# A minibinder against an Araneoidea Cx9C protein

The target's only tryptophan sits at one edge of a largely helical site, where methionines and phenylalanines lie among charged side chains. That target is the IMS import disulfide relay-system CHCH-CHCH-like Cx9C domain-containing protein from Araneoidea, and its partner here is a three-helix, 67-residue minibinder. Every structure and change in binding described is computed rather than measured.

Target sequence: MKSTTSLFSRPSNRDESIREGKAMKIVNSHCSSLMERYTKCVENFPNVWNTACSHQRHELARCSETHPIMMKAKIKCTSVFQKYEECHRRYPEDHSRCSIRFSDFLNCVDTVVENSS

Starting binder: QKRRPDEKVDVFAEILLVYALLAKAKKSPPEEGRKYLRVAKSFVADYLPEYVGDFEPYFEEVERSLQ

This is the structural model for those sequences.
Amino acid sequence: MKSTTSLFSRPSNRDESIREGKAMKIVNSHCSSLMERYTKCVENFPNVWNTACSHQRHELARCSETHPIMMKAKIKCTSVFQKYEECHRRYPEDHSRCSIRFSDFLNCVDTVVENSS
Amino acid sequence: QKRRPDEKVDVFAEILLVYALLAKAKKSPPEEGRKYLRVAKSFVADYLPEYVGDFEPYFEEVERSLQ
Repeated sequence: MKSTTSLFSRPSNRDESIREGKAMKIVNSHCSSLMERYTKCVENFPNVWNTACSHQRHELARCSETHPIMMKAKIKCTSVFQKYEECHRRYPEDHSRCSIRFSDFLNCVDTVVENSS
Repeated sequence: QKRRPDEKVDVFAEILLVYALLAKAKKSPPEEGRKYLRVAKSFVADYLPEYVGDFEPYFEEVERSLQ
């Protein structure tokens, strides 16, 4: 009579656990070379990367917005994301109050990716 | 850092990029993962400074996984 409690022994904060859904796989695949370039630049300029690597950082920062499916997700998930932003502004001293909104945002994006493939 | 004053940050896209970097860091060997984690922290500090608190638990999770 052992260990049926192990099914419930992990009341972990799943919204704190990083998950790699389909959206994250697309971002990482699409932006991989730019991530590598920026990472190498940071390695080469470990004390001044903030200024020395700003071009690579800006290129990487714009990468995810250029993927057609991510652009679609931005349109489709505008309302869910706005609720997260509103929560974030309402509770700046307690970010954990917005973790469910953040999870909803990620779920929305994954749904768009899944429906578009 | 020479962002034009009228250039807007795409917060939607930047949050997804940071989260993707953290996912990449977590599944990378520790040496590589630490580099991606540093990159993610630099992005949040530069483009999403209001969201540092939102990402701190994820930074800690990745740090723990890379120990």

All mutations are in the binder. Each mutant is built from and compared with the working design, the best so far, and its mutations carry forward only where stated.

## Arg23, Gln46 and Ile62

The first mutant has arginine in place of Ala23, glutamine in place of Asp46 and isoleucine in place of Val62. Ala23 rests on target Glu20, Asp46 forms a salt bridge with target Arg57, and Val62 grazes target Ile18.

In predicted binding, these mutations make the binder far inferior to the starting design. Arg23 pairs with target Glu20 and Ile62 settles against target Ile18, but Gln46 gives up the bridge for target Trp49 and Asn50. That loss may contribute, though no mutation is isolated.

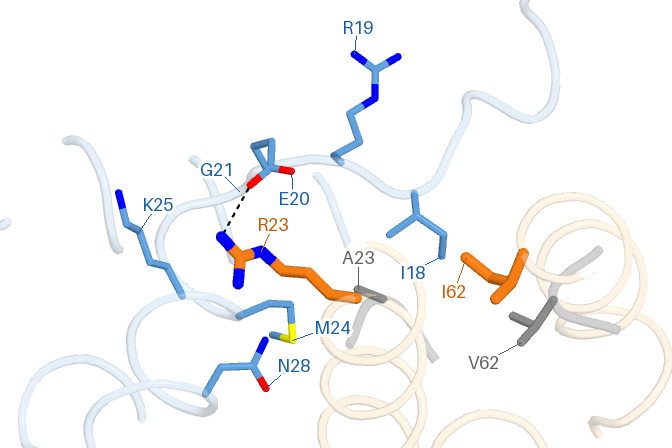
Binder Arg23 and Ile62 near target Ile18, Glu20 and Met24, with old side chains gray, new ones orange and target residues blue. Throughout, dashed lines are the polar contacts of just the one model drawn; the text counts only contacts that most of the models share.

## Phe13

This mutant puts phenylalanine in place of Ala13, a first-helix residue that touches target Glu65 and makes a backbone hydrogen bond to target Ser64.

The variant is predicted to leave the binder better able to bind, and becomes the working design. The ring lies against target Ser64, Glu65, Met70, Met71 and Lys74, probably burying nonpolar surface that a methyl group cannot reach.

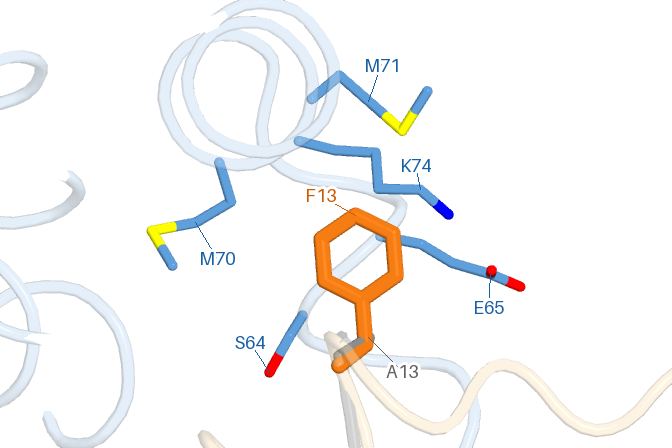
Phenylalanine in place of Ala13, beside target Met70, Met71 and Lys74.

## Tyr13, Tyr14 and His58

Tyrosine goes in place of both Phe13 and Glu14, and histidine in place of Tyr58. Phe13 covers the target's Met70 and Met71 patch, Glu14 touches target Ala61, and Tyr58, on the third helix, meets target Ile18 and Phe102.

This mutant is expected to bind less avidly than the working design. Tyr13 keeps the same neighbours and Tyr14 adds a hydrogen bond to target Glu65, while His58 loses target Phe102. The contacts do not single out a cause.

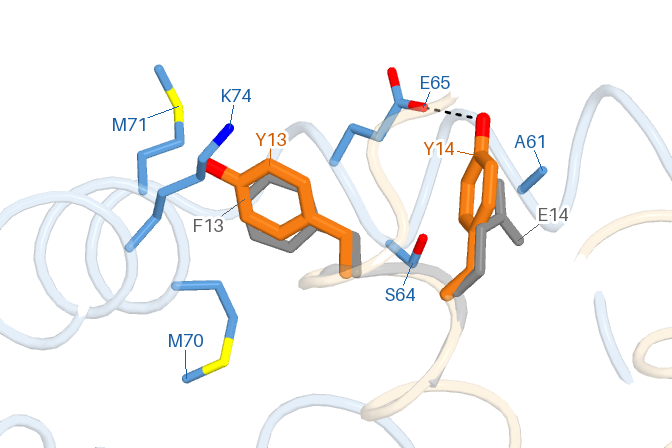
The new Tyr13 and Tyr14 near target Ala61, Glu65 and Met70.

## Ile26

Isoleucine stands in place of Lys26, which skims target Ser17 and Ile18 from late in the first helix.

In modelled binding, the mutation puts the binder on par with the working design. Ile26 sits more firmly against target Ile18, but apparently buries too little to matter.

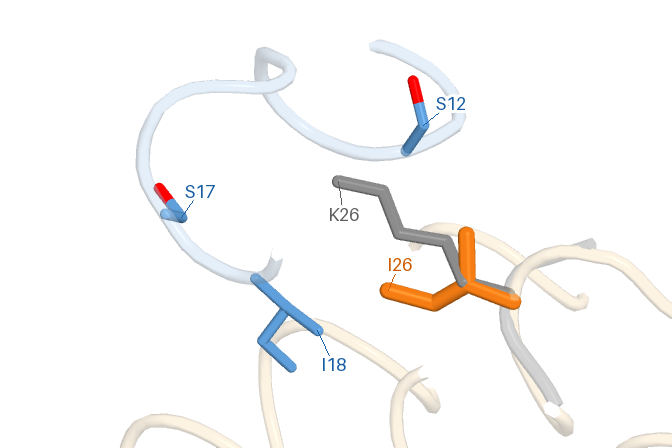
Isoleucine in place of Lys26, near target Ser17 and Ile18.

## Asp14

Aspartate in place of Glu14 shortens an acidic side chain that leans on target Ala61.

The variant is predicted to leave the binder just as able to bind. Asp14 hardly reaches that alanine, suggesting the contact is worth little.

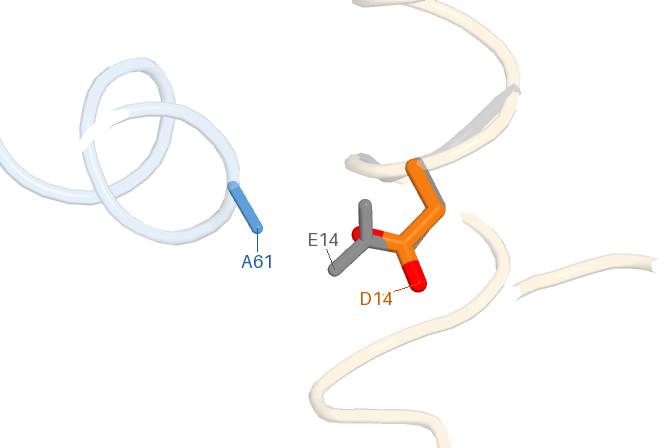
Aspartate in place of Glu14, beside target Ala61.

## Met1, Lys13 and Leu47

This mutant carries methionine in place of Gln1, lysine in place of Phe13 and leucine in place of Tyr47. Gln1 has no lasting target contact, Phe13 covers the methionine patch, and Tyr47, on the second helix, meets target Arg57 and Ala61.

By prediction, it should bind less avidly than the working design. Met1 stays free, Lys13 spans the patch and hydrogen-bonds to the backbone of target Glu65, and Leu47 touches target Arg57 and His58. Losing either aromatic ring could explain the decline.

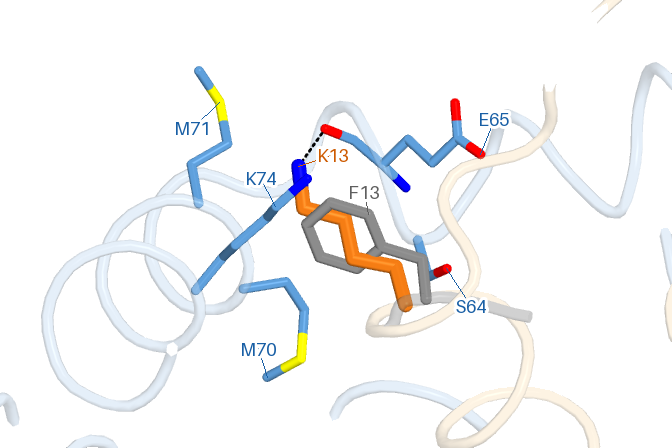
Lysine in place of Phe13, near target Glu65, Met70 and Met71.

## Lys7, Glu17 and Phe22

Lysine goes in place of Glu7, glutamate in place of Leu17 and phenylalanine in place of Leu22. Glu7 lies in a loop without a steady partner, Leu17 rests on target Leu60, and Leu22 brushes target Ile18.

In computed binding, the combination is level with the working design. Glu17 hydrogen-bonds to target Ser64 and the backbone of target Cys63, Phe22 presses on target Ile18, and Lys7 scarcely reaches the target. The new contacts may offset the lost leucine packing.

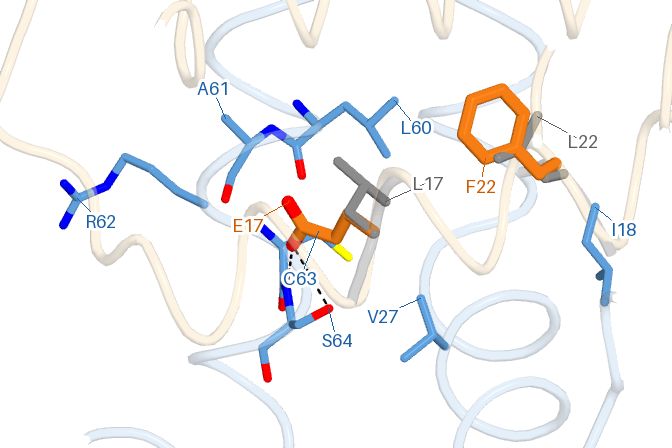
The new Glu17 and Phe22 with target Ile18, Leu60 and Ser64.

## Val12

Valine stands in place of Phe12, whose ring sits among target Ala73, Lys74, Cys77, Phe81 and Phe105.

The variant is predicted to leave the binder far less able to bind. Val12 keeps three of those neighbours but loses target Ala73 and Cys77. A small branched side chain probably underfills the pocket and cannot match a ring's packing against the two target phenylalanines.

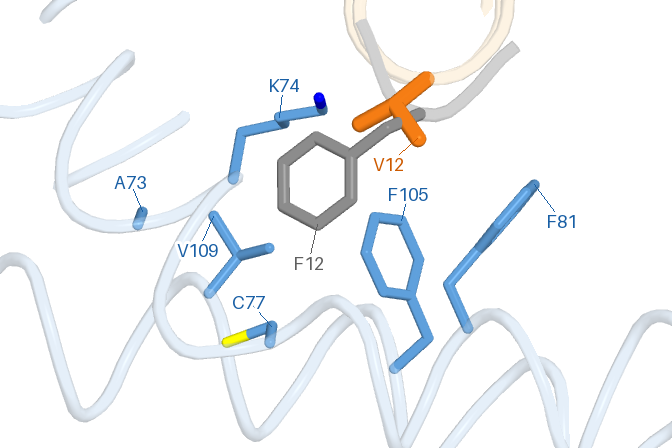
Valine in place of Phe12, among target Cys77, Phe81 and Phe105.

## His21

Histidine goes in place of Leu21, a first-helix residue lying against target Met35.

This mutant is expected to bind less avidly than the working design. His21 still touches the methionine, so the likely cost is chemical: a polar ring suits that greasy partner less well than leucine does.

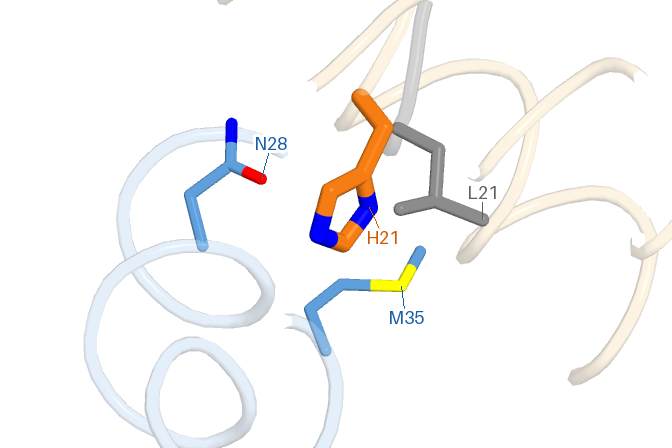
Histidine in place of Leu21, near target Asn28 and Met35.

## Ser5, Pro21 and Gln42

This mutant has serine in place of Pro5, proline in place of Leu21 and glutamine in place of Ser42. Pro5 touches target His58, Leu21 meets target Met35, and Ser42 rests on target Trp49 while hydrogen-bonding to target Tyr38.

For predicted binding, the mutations make the binder far inferior to the working design. Ser5 leaves the target, Gln42 keeps the tryptophan but loses the hydrogen bond, and Pro21 retains the methionine. Proline lacks a backbone amide hydrogen and may strain the first helix, though its share is uncertain.

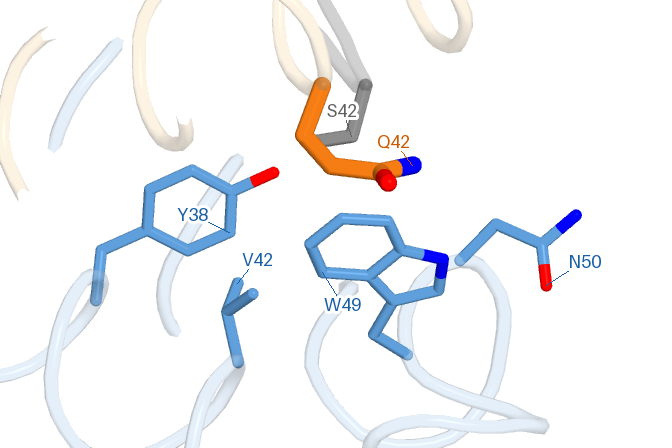
Glutamine in place of Ser42, near target Tyr38 and Trp49.

## Asp13, Arg14 and Glu26

Aspartate goes in place of Phe13, arginine in place of Glu14 and glutamate in place of Lys26. On the target, the old residues respectively cover the methionine patch, touch Ala61, and skim Ser17 and Ile18.

The variant is computed to be much less able to bind. Asp13 bridges to target Lys74 and Arg14 to target Glu65, while Glu26 finds no partner. Asp13 also abandons both methionines and approaches the like charge of target Glu65, costs that plausibly outweigh the new salt bridges.

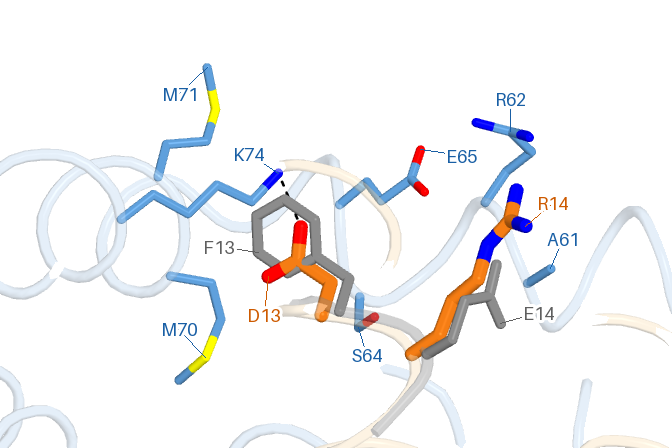
The new Asp13 and Arg14 near target Glu65 and Lys74.

## Trp12, Ala19 and Ser35

This mutant carries tryptophan in place of Phe12, alanine in place of Tyr19 and serine in place of Lys35. Phe12 fills the aromatic pocket, and Lys35 pairs with target Glu43. Tyr19 contacts target Ile18, Met24, Phe102 and Leu106 and hydrogen-bonds to the backbone of target Arg19.

It is expected to bind far less avidly than the working design. Trp12 trades target Cys77 for Val109, Ser35 replaces the salt bridge with a hydrogen bond, and Ala19 keeps only target Met24 and Leu106. The missing tyrosine is a plausible cause, but all three may contribute.

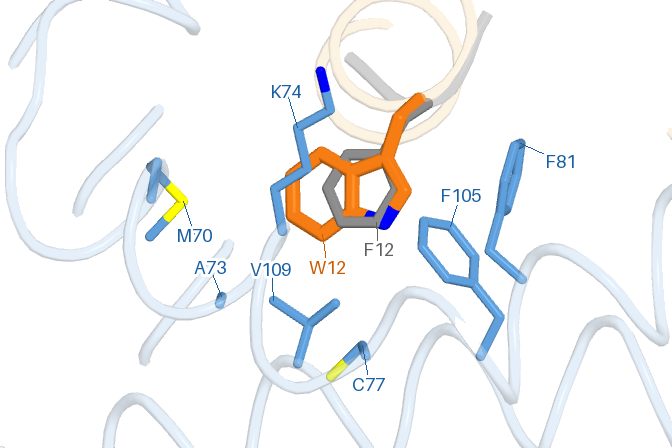
Tryptophan in place of Phe12, among target Phe81, Phe105 and Val109.

## Val23 and Met54

Valine goes in place of Ala23, which touches target Glu20, and methionine in place of Asp54, which hydrogen-bonds from the third helix to target Tyr84, His88 and His95.

In predicted binding, the pair makes the binder superior to the working design, and both carry forward. Val23 adds target Met24, while Met54 gives up the hydrogen bonds and lies against target His95 and Phe102. Extra nonpolar burial at either position may explain the gain.

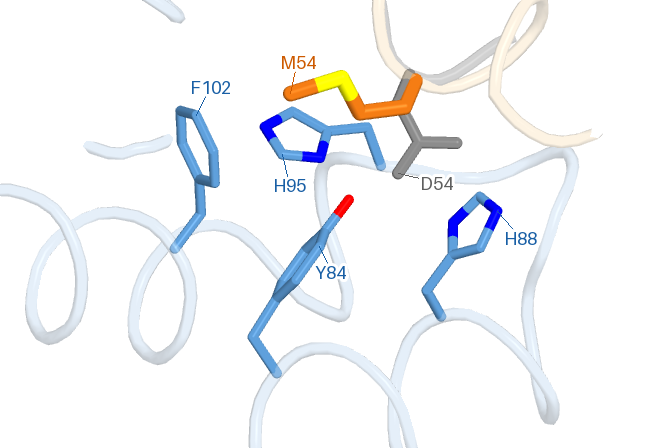
Methionine in place of Asp54, near target His95 and Phe102.

## Tyr13 and Phe58

Tyrosine in place of Phe13 adds a hydroxyl at the methionine patch, and phenylalanine in place of Tyr58 removes one. Tyr58 now touches target Glu16, Ile18, His95 and Phe102, hydrogen-bonding to the histidine.

The variant is predicted to leave the binder equally able to bind. Tyr13 still covers both methionines, and Phe58 keeps all four neighbours without the hydrogen bond. Neither hydroxyl seems important, unless their effects cancel.

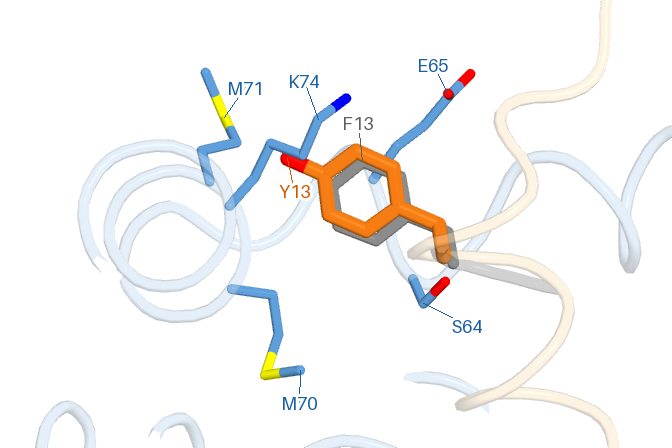
Tyrosine in place of Phe13, beside target Ser64, Met70 and Met71.

## Tyr13 and Arg14

Tyrosine again stands in place of Phe13 at the methionine patch, now with arginine in place of Glu14, the neighbour of target Ala61.

By prediction, this mutant should bind much as the working design does. Tyr13 preserves the ring's contacts, and Arg14 only grazes target Ala61 and Glu65, which may be why the charge reversal is tolerated.

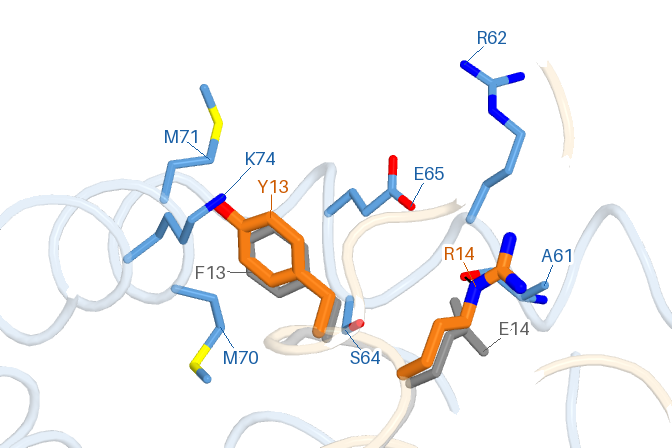
The new Tyr13 and Arg14 near target Ala61, Glu65 and Met70.

## Trp12 and Gln13

Tryptophan goes in place of Phe12, which sits against target Phe81 and Phe105, and glutamine in place of Phe13, which covers target Met70 and Met71.

In modelled binding, the pair makes the binder inferior to the working design. Trp12 gains target Met70 but loses target Cys77, and Gln13 hydrogen-bonds to target Ser64 while leaving both methionines. Reduced cover of the patch, a poorer pocket fit or both may be responsible.

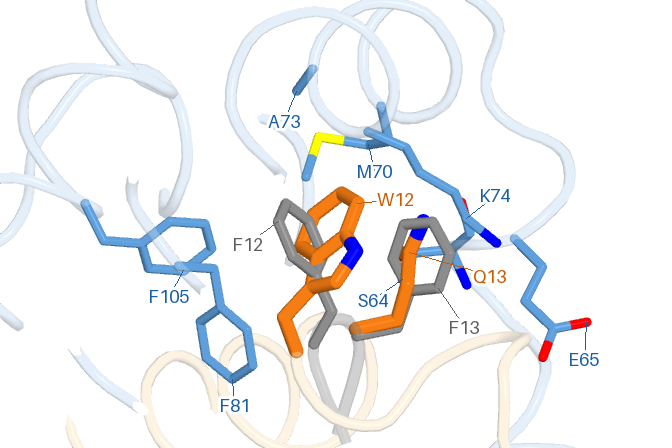
The new Trp12 and Gln13 near target Ser64, Met70 and Phe81.

## Met21, Ala39 and Ala42

This mutant has methionine in place of Leu21, and alanine in place of both Val39 and Ser42 on the second helix. Leu21 meets target Met35, Val39 target Tyr38 and Thr39, and Ser42 target Trp49.

The variant is predicted to leave the binder better able to bind, and becomes the working design. All those contacts persist, Ala42 adds target Val42, and binder Phe43 gains a backbone hydrogen bond to target Tyr38. Small, helix-favoring alanines may seat the helix more snugly, though no single mutation can be credited.

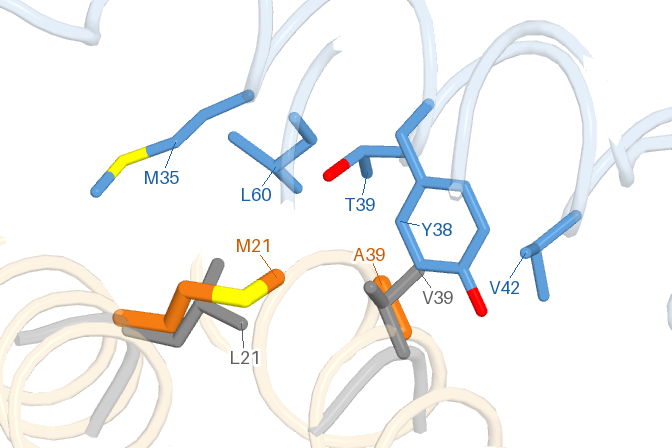
The new Met21 and Ala39 near target Met35, Tyr38 and Thr39.

## Tyr16 and Asn24

Tyrosine goes in place of Leu16, which nestles among target Met24, Phe105 and Val109, and asparagine in place of Lys24, which hydrogen-bonds to target Ser32.

This mutant is expected to bind less avidly than the working design. Tyr16 adds target Ala23, Met70 and Leu106, and Asn24 bonds to target Asn28, but binder Ala20 loses its hold on target Val27 and Asn28. The bulkier ring may push this stretch of helix outward, although the asparagine could also contribute.

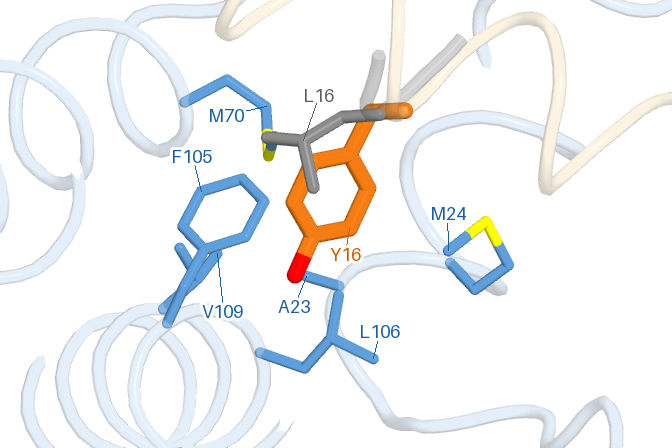
Tyrosine in place of Leu16, among target Met24, Phe105 and Val109.

## His58

Histidine stands in place of Tyr58, which touches target Ile18, His95 and Phe102 and hydrogen-bonds to that His95.

In predicted binding, the mutation leaves the binder on par with the working design. His58 retains only target Ile18. The other contacts appear dispensable, perhaps because binder Met54 also covers those residues.

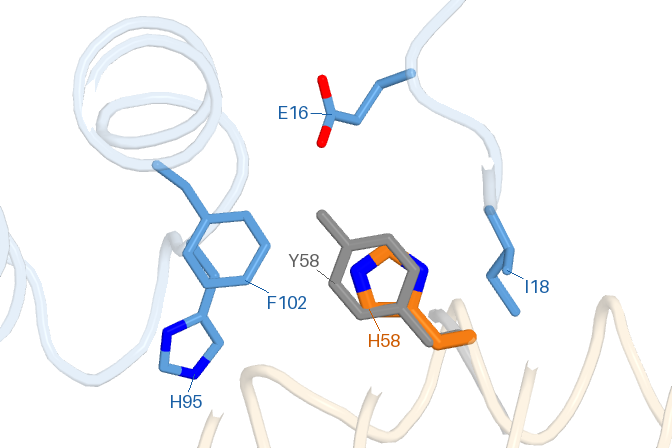
Histidine in place of Tyr58, near target Ile18, His95 and Phe102.

## Phe13, Met21, Val23, Ala39, Ala42 and Met54 together

The best design overall carries these six mutations. It is predicted to bind far better than the start, with a confidently modelled interface.

Final binder: QKRRPDEKVDVFFEILLVYAMLVKAKKSPPEEGRKYLRAAKAFVADYLPEYVGMFEPYFEEVERSLQ

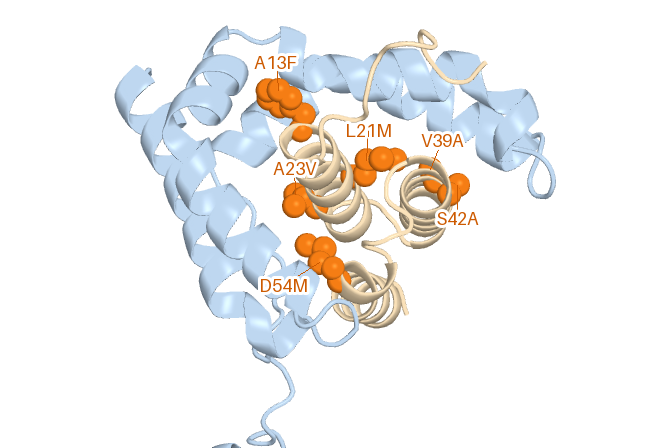
The final complex, target pale blue and binder pale orange, with side chains that differ from the start as orange spheres.

The predictions favor a nonpolar face on the binder's first helix, sized to fit. Position 12 prefers phenylalanine against target Phe81 and Phe105, and position 13 an aromatic ring, phenylalanine or tyrosine, over target Met70 and Met71. Position 21 suits leucine or methionine beside target Met35. Evidence from combined mutations also supports keeping binder Leu16, Tyr19, Asp46 and Tyr47, with valine at 23, alanines at 39 and 42, and methionine at 54. Binder positions 14, 26 and 58 tolerate some variation.

The predictions disfavor shrinking binder position 12, a charged or small polar residue at 13, and histidine at 21. Less directly, they argue against tryptophan at 12, extra bulk at 16 and proline within the first helix. Above all, they favor keeping the target's nonpolar patches covered over trading that cover for hydrogen bonds or salt bridges.